Tuning a nanobody against a bacterial FeoA protein

The target is a bacterial protein of the FeoA family, whose members are associated with ferrous iron uptake. The site is a patch of loop and strand formed by the two ends of its chain.

Target sequence: MDKIRLNKLKPGAKGKIVNIALKGASGRRLMDLGFIPGSDFTVVRNAPLVDPVELEIRDNNVSIRHDEAKFIEVIVSE

Starting nanobody: QVQLVESGGGLVQAEGSLRLSCLVSGDSSNILIWGWYRQAPGKQREFVARINDEGTIDYADSVRGRFTISKDNSKKTLYLQMGSLQPEDTAVYYCRLVGTRVYWGQGTQVTVSS

Backbone model:
Amino acid sequence: MDKIRLNKLKPGAKGKIVNIALKGASGRRLMDLGFIPGSDFTVVRNAPLVDPVELEIRDNNVSIRHDEAKFIEVIVSE
Amino acid sequence: QVQLVESGGGLVQAEGSLRLSCLVSGDSSNILIWGWYRQAPGKQREFVARINDEGTIDYADSVRGRFTISKDNSKKTLYLQMGSLQPEDTAVYYCRLVGTRVYWGQGTQVTVSS
């Protein structure tokens, strides 16, 4: 499976969430925002070294930090 | 825009070797995964090998120890060295790159005779 860390994707990338390796309250917050396996995502904004990473998840716009996004593994859709 | 051209396929006898090449042209600056897939007649396309942007290499169990994936960034070329070829390796081999989206080449035929 061609897993990629979410923080590395450029705007316009689309795909599905595979895994969230962040634990505790931070991980639960991400899951509440829609970062769960099988959810569709689109990267809206991602500037190098500049927070936030902006995404569309289940038709909702969500912003997270790069140090959170690097723990979200995804696959890019065909 | 990225374009992929595979080459190096052909007819080879069992236990033989081939090297496949995948020339990458266009803007490849955002590619994160470089890989090879294959599709045998009547079967679904299957994973063969990949390299990610951190240098991690993965192989399908059926080719581990016989095939070697590598890339040359200066030549923008991905390679698959195939050794100890068997008739079961007969397939169309595809280069696959992943970045903002997935890119596929047109494929190169490999035929291994007994």

Numbering runs sequentially along each chain, with no antibody scheme. At the site, the target's hydrophobic Ile4 and Val76 are joined by acidic Asp2 and Glu78 and basic Arg5, Lys8 and Lys10. Every mutation is made in the nanobody, on the best design so far, called the parent sequence. All structures and binding effects here are computed predictions, not experimental measurements.

Is there any binding benefit from changing aspartate 53 to valine and valine 98 to isoleucine?

Result: None; the pair is a large predicted liability. In the parent, Asp53 in CDR2 forms a salt bridge with target Lys8, while Val98 in CDR3 rests against target Ile4 and Val76. The mutant has no reliable pose, and the two effects cannot be separated.

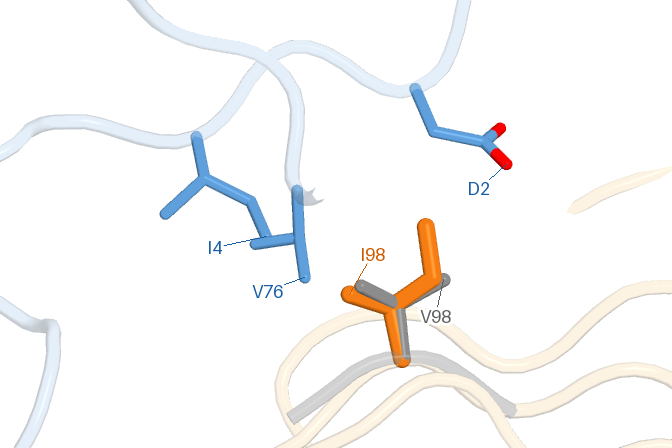
Valine 98 to isoleucine, overlaid on the parent's pose by target Asp2, Ile4 and Val76, with the old side chain gray, the new orange and target residues blue. Only one of the repeated predictions is pictured each time, with dashes for its possible hydrogen bonds; a bond that most other predictions lack is treated as absent in the text.

Does binding survive aspartate 53 to glutamate and glycine 99 to asparagine intact?

Result: No, it is predicted to weaken sharply. Glu53 still touches target Lys8 but loses the salt bridge, suggesting that length matters as well as charge. Asn99, like glycine, only grazes target Leu9 and Val76, and binder Thr100 loses contact with target Gly12.

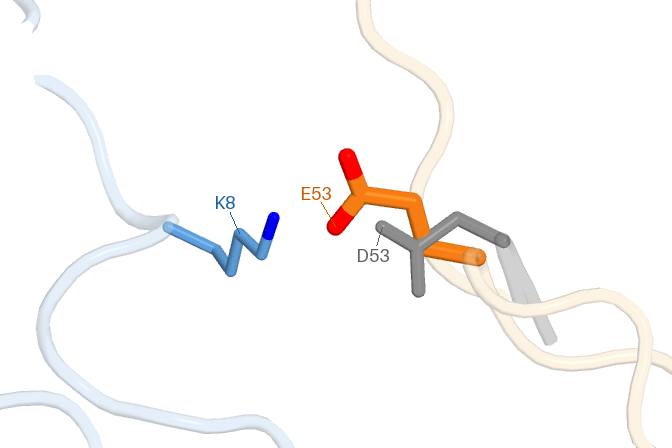
Aspartate 53 to glutamate, with target Lys8.

Is valine 98 to methionine expected to increase affinity for the target?

Result: No; a large decrease is expected. The mutant cannot be placed with confidence. A long, flexible side chain may fit poorly where compact valine meets target Ile4 and Val76.

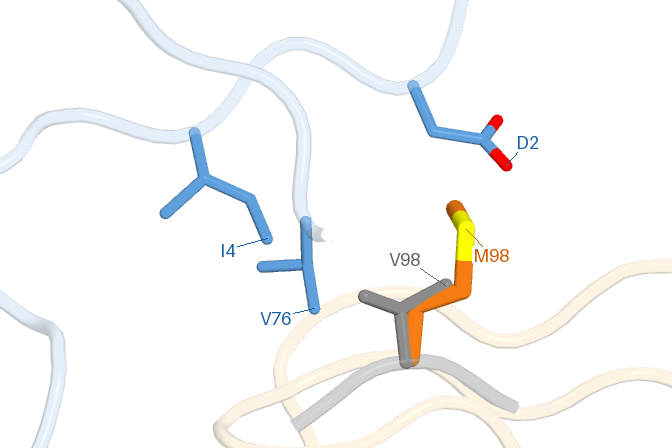
Valine 98 to methionine, overlaid on the parent's pose by target Asp2, Ile4 and Val76.

Would a mutant with glycine 99 to alanine and valine 102 to asparagine bind less well than the parent sequence?

Result: Yes, less well in the prediction. Ala99 adds no contact. Asn102, also in CDR3, keeps valine's contact with target Glu78 and gains hydrogen bonds to the backbone of target Val76 and Ser77. The contacts do not explain the decline.

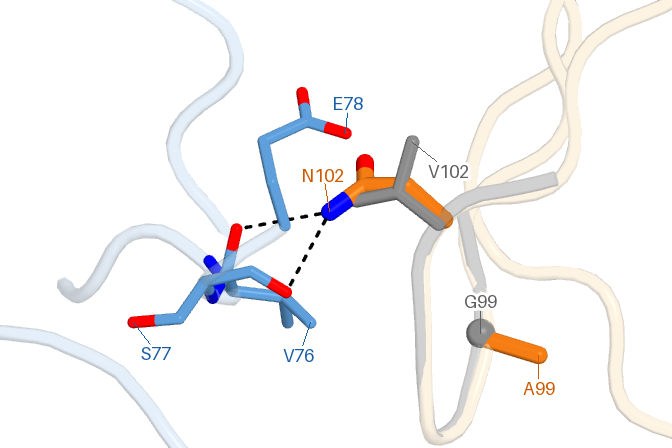
Valine 102 to asparagine and glycine 99 to alanine, with target Val76, Ser77 and Glu78.

Does binding benefit from asparagine 30 to aspartate together with arginine 50 to lysine?

Result: Yes, a benefit is predicted, and this mutant becomes the parent sequence. Asp30 in CDR1 lies against target Lys10 as asparagine does, but brings a complementary charge. Lys50 in CDR2 keeps the salt bridge to target Asp2, trading arginine's packing there for a hydrogen bond to the backbone of target Met1. Either mutation could be responsible.

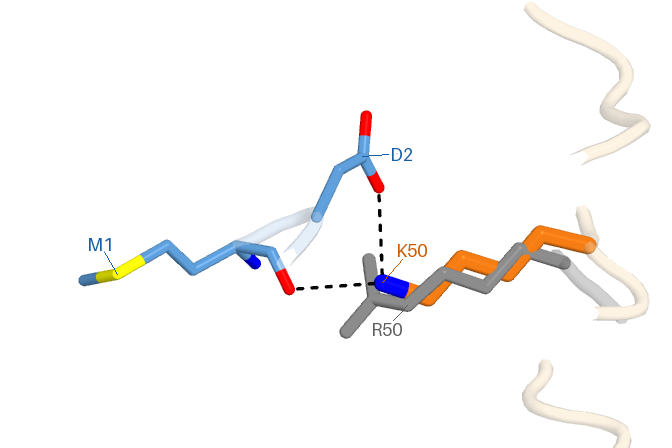
Arginine 50 to lysine, with target Met1 and Asp2.

Does binding come through glutamate 54 to aspartate intact?

Result: No, modelled binding weakens. Glu54 in CDR2 forms salt bridges with target Arg5 and Lys8. Asp54 holds no lasting contact, probably because it is one carbon shorter, and binder Asp53 also stops packing against target Lys8.

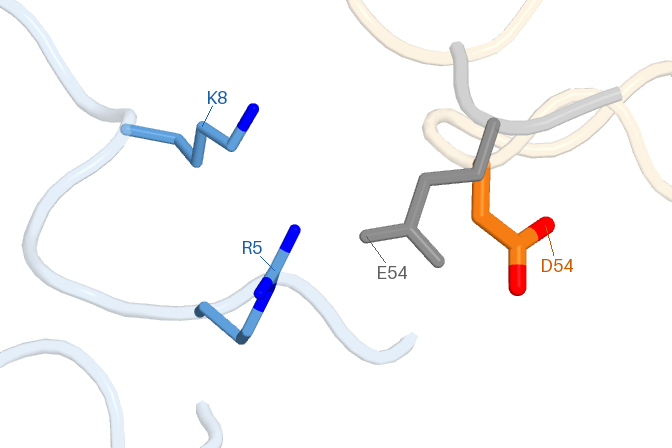
Glutamate 54 to aspartate, with target Arg5 and Lys8.

Should we expect valine 98 to arginine to raise affinity?

Result: No; a steep fall is expected. Valine touches target Val76 in this parent. Arginine adds packing with target Asp2 and Ile4, salt bridges to Asp2 and Glu78, and a hydrogen bond to the Val76 backbone. However, binder Trp104 loses its hydrogen bond to target Glu78, and binder Thr100 leaves target Gly12. The extra bulk may unsettle its neighbours.

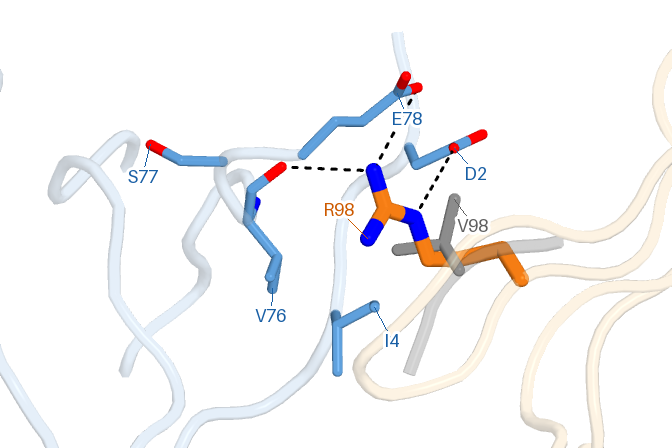
Valine 98 to arginine, with target Asp2, Ile4, Val76, Ser77 and Glu78.

Would the leucine 32 to valine mutant bind less well than its parent?

Result: Yes, it is predicted to bind less well. Leu32 in CDR1 spans target Ile4 and Lys8, whereas valine reaches only Ile4. The shorter side chain seems to cover too little of the site.

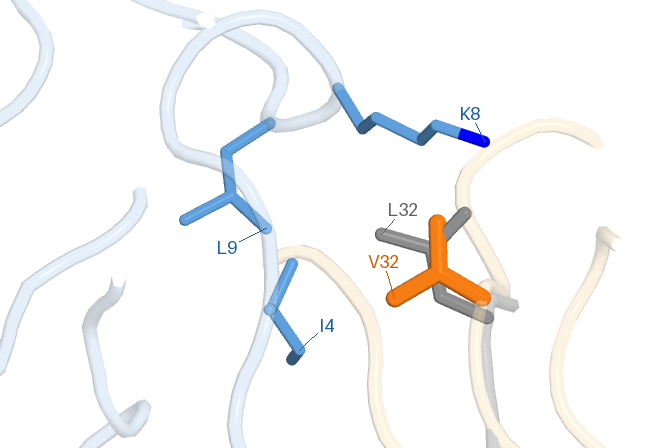
Leucine 32 to valine, with target Ile4, Lys8 and Leu9.

Is anything gained from isoleucine 33 to valine plus aspartate 53 to glutamine?

Result: Nothing; the computed penalty is large. Val33 in CDR1 retains the contacts with target Asp2 and Ile4. Neutral Gln53 gives up the salt bridge and scarcely reaches target Lys8. That is the more visible loss, though neither mutation is tested alone.

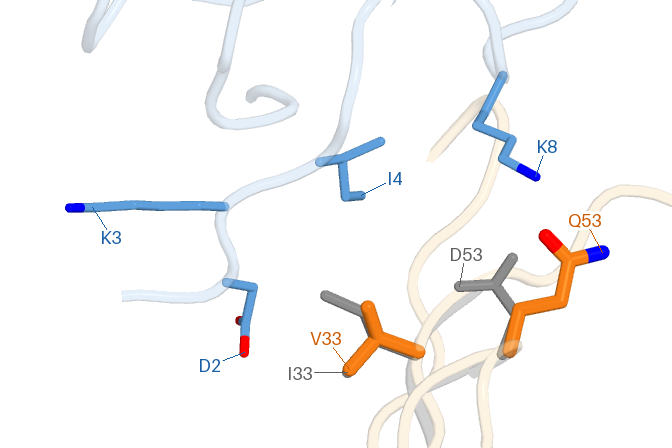
Isoleucine 33 to valine and aspartate 53 to glutamine, with target Asp2, Lys3, Ile4 and Lys8.

Does binding withstand aspartate 30 to glutamate and glycine 99 to phenylalanine?

Result: No, predicted binding is far weaker. Glu30 loses aspartate's hold on target Lys10, and Phe99 merely brushes the target despite its size. Binder Val102 gains a backbone hydrogen bond with target Ser77, but binder Arg96 loses its salt bridge to target Glu78, and binder Thr100 its contact with target Gly12.

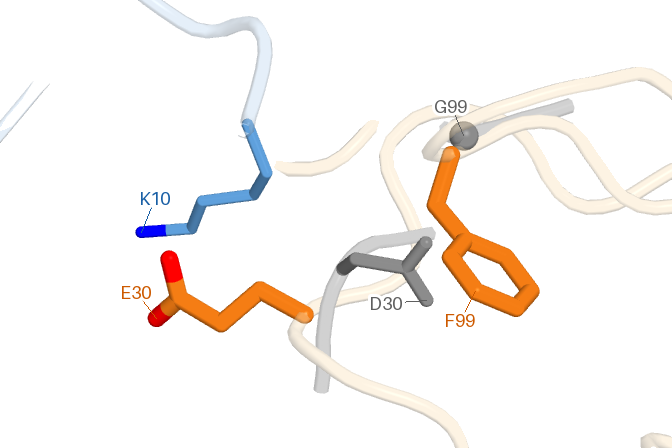
Glycine 99 to phenylalanine and aspartate 30 to glutamate, with target Lys10.

Are glutamate 54 to aspartate and valine 98 to phenylalanine expected to increase affinity?

Result: No; a large decrease is expected, and no dependable pose emerges. Asp54 alone carries a smaller penalty, so the aromatic ring probably adds harm, perhaps by crowding the spot where valine meets target Val76.

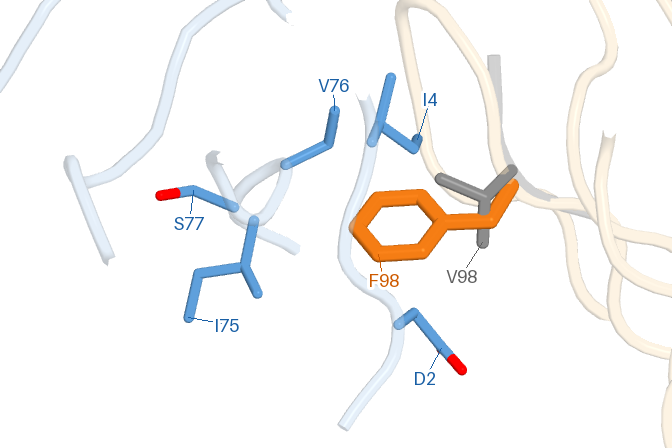
Valine 98 to phenylalanine, overlaid on the parent's pose by target Asp2, Ile4, Ile75, Val76 and Ser77.

Would aspartate 30 to asparagine with glycine 99 to lysine leave binding weaker than the parent's?

Result: Yes, weaker as modelled. Asn30 stays against target Lys10 but lacks the complementary charge, which may explain some of the loss. Lys99 only skims target Leu9 and Val76. Binder Val102 gains a backbone hydrogen bond with target Ser77, while binder Thr100 leaves target Gly12.

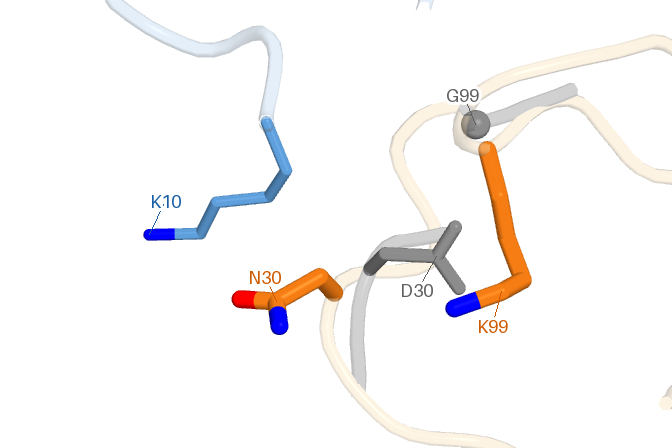
Glycine 99 to lysine and aspartate 30 to asparagine, with target Lys10.

Any binding benefit from serine 29 to aspartate and lysine 50 to arginine?

Result: No predicted benefit and no harm, so the parent sequence stays. Asp29 in CDR1 loses serine's hydrogen bond to target Lys10. Arg50 keeps the salt bridge to target Asp2 and swaps the hydrogen bond to target Met1 for packing against both, while binder Tyr37 gains a hydrogen bond to target Asp2. Gains and losses may cancel.

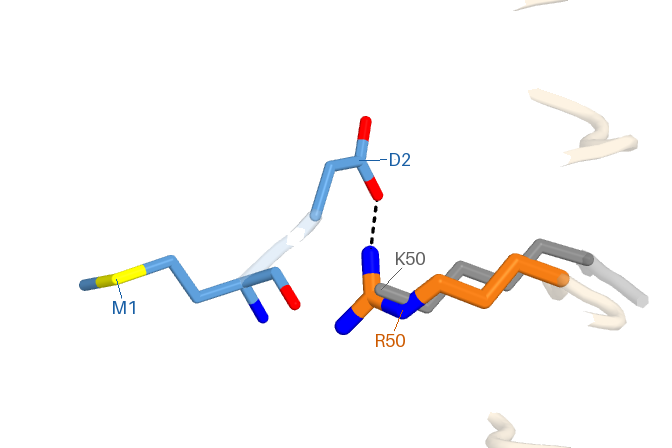
Lysine 50 to arginine, with target Met1 and Asp2.

Does binding survive arginine 96 to proline intact?

Result: No, it is computed to weaken greatly, leaving the pose uncertain. Arg96 in CDR3 forms salt bridges with target Asp2 and Glu78, linking both ends of the chain. Proline can make neither and may also distort the backbone.

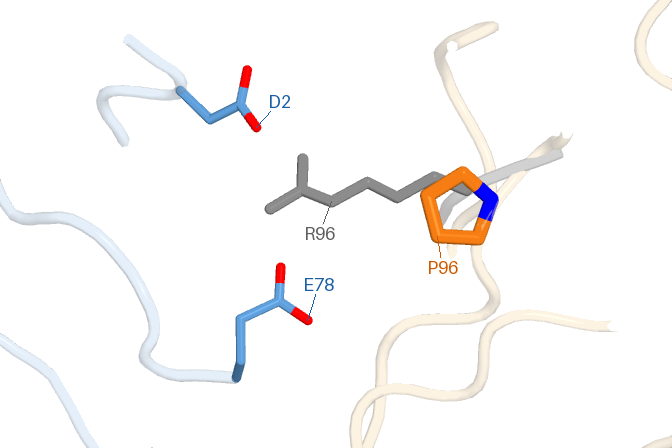
Arginine 96 to proline, overlaid on the parent's pose by target Asp2 and Glu78.

Is arginine 96 to isoleucine expected to improve affinity?

Result: No; a large drop is expected, again without a trustworthy pose. Isoleucine is easier on the backbone than proline, so the shared loss of the salt bridges to target Asp2 and Glu78 is the likelier cause in both mutants.

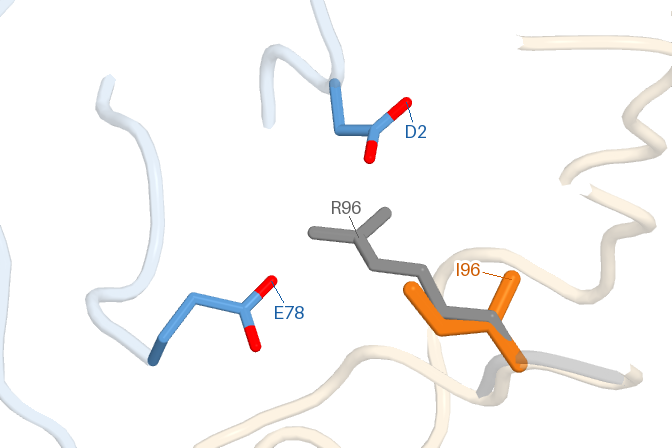
Arginine 96 to isoleucine, overlaid on the parent's pose by target Asp2 and Glu78.

Would the leucine 32 to glutamine mutant bind less well than its parent?

Result: No, it is predicted to bind better, and it becomes the parent sequence. Gln32 keeps leucine's contact with target Ile4 and shifts from target Lys8 to Arg5, hydrogen bonding to that residue's backbone as a leucine side chain cannot. Target Lys10 gains a salt bridge from binder Asp27, plus packing and a hydrogen bond to its backbone from binder Thr100. These gains apparently outweigh binder Asp53 and Glu54 losing their salt bridges to target Lys8.

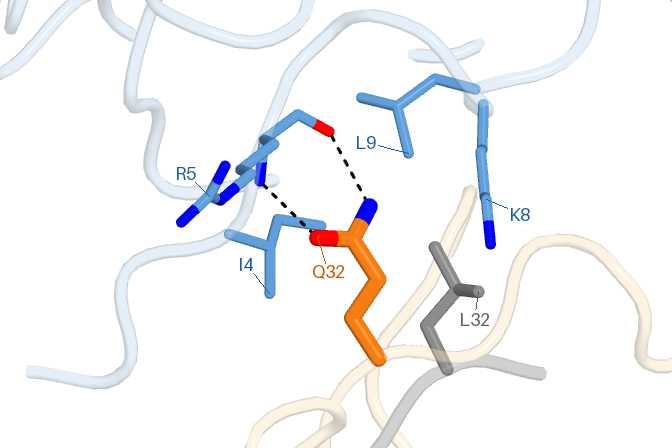
Leucine 32 to glutamine, with target Ile4, Arg5, Lys8 and Leu9.

Is there any binding benefit from aspartate 30 to asparagine alone?

Result: None; it is a predicted liability. In this parent, Asp30 both touches target Lys10 and forms a salt bridge with it. Asn30 touches target Lys8 and Lys10 without the bridge. Since the two side chains are similar in size, charge is the likely difference.

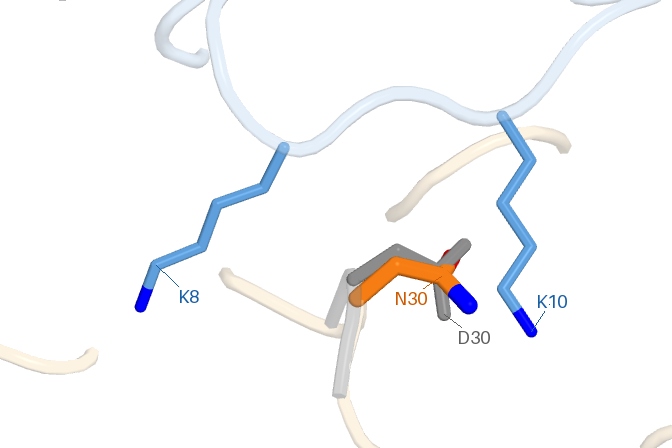
Aspartate 30 to asparagine, with target Lys8 and Lys10.

The best design overall carries asparagine 30 to aspartate, leucine 32 to glutamine and arginine 50 to lysine. It is predicted to bind better than the starting nanobody, with a confidently modelled interface.

Final sequence: QVQLVESGGGLVQAEGSLRLSCLVSGDSSDIQIWGWYRQAPGKQREFVAKINDEGTIDYADSVRGRFTISKDNSKKTLYLQMGSLQPEDTAVYYCRLVGTRVYWGQGTQVTVSS

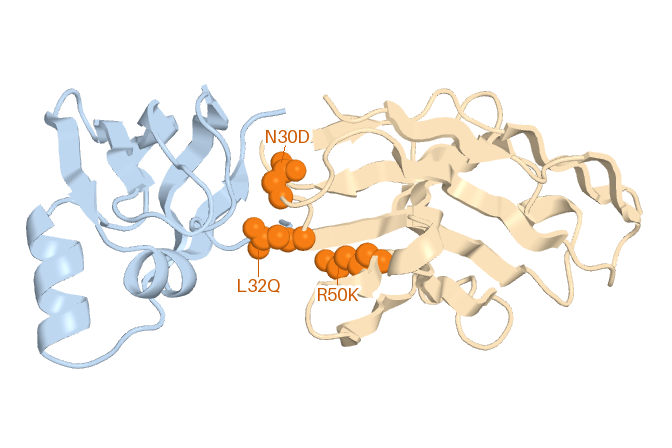
The final complex, with the target pale blue, the binder pale orange and side chains that differ from the start as orange spheres.

For this target, the predictions favor matched charges around a small hydrophobic centre. Binder Ile33 and compact Val98 cover target Ile4, joined by Gln32, which combines packing with a hydrogen bond to the target's backbone. Target Asp2 and Glu78 call for arginine at binder position 96, supported by lysine or arginine at 50. The target's basic residues call for acids of suitable length: binder Asp30 for Lys10, and binder Glu54 for Arg5.

The predictions argue against enlarging binder Val98, replacing Arg96 with a nonpolar residue, or shortening the side chains at 32 and 54. Binder Asp53 and Gly99 also seem best kept, although both change only alongside other mutations. Above all, they favor side chains whose size and charge fit the site over those that simply add contacts.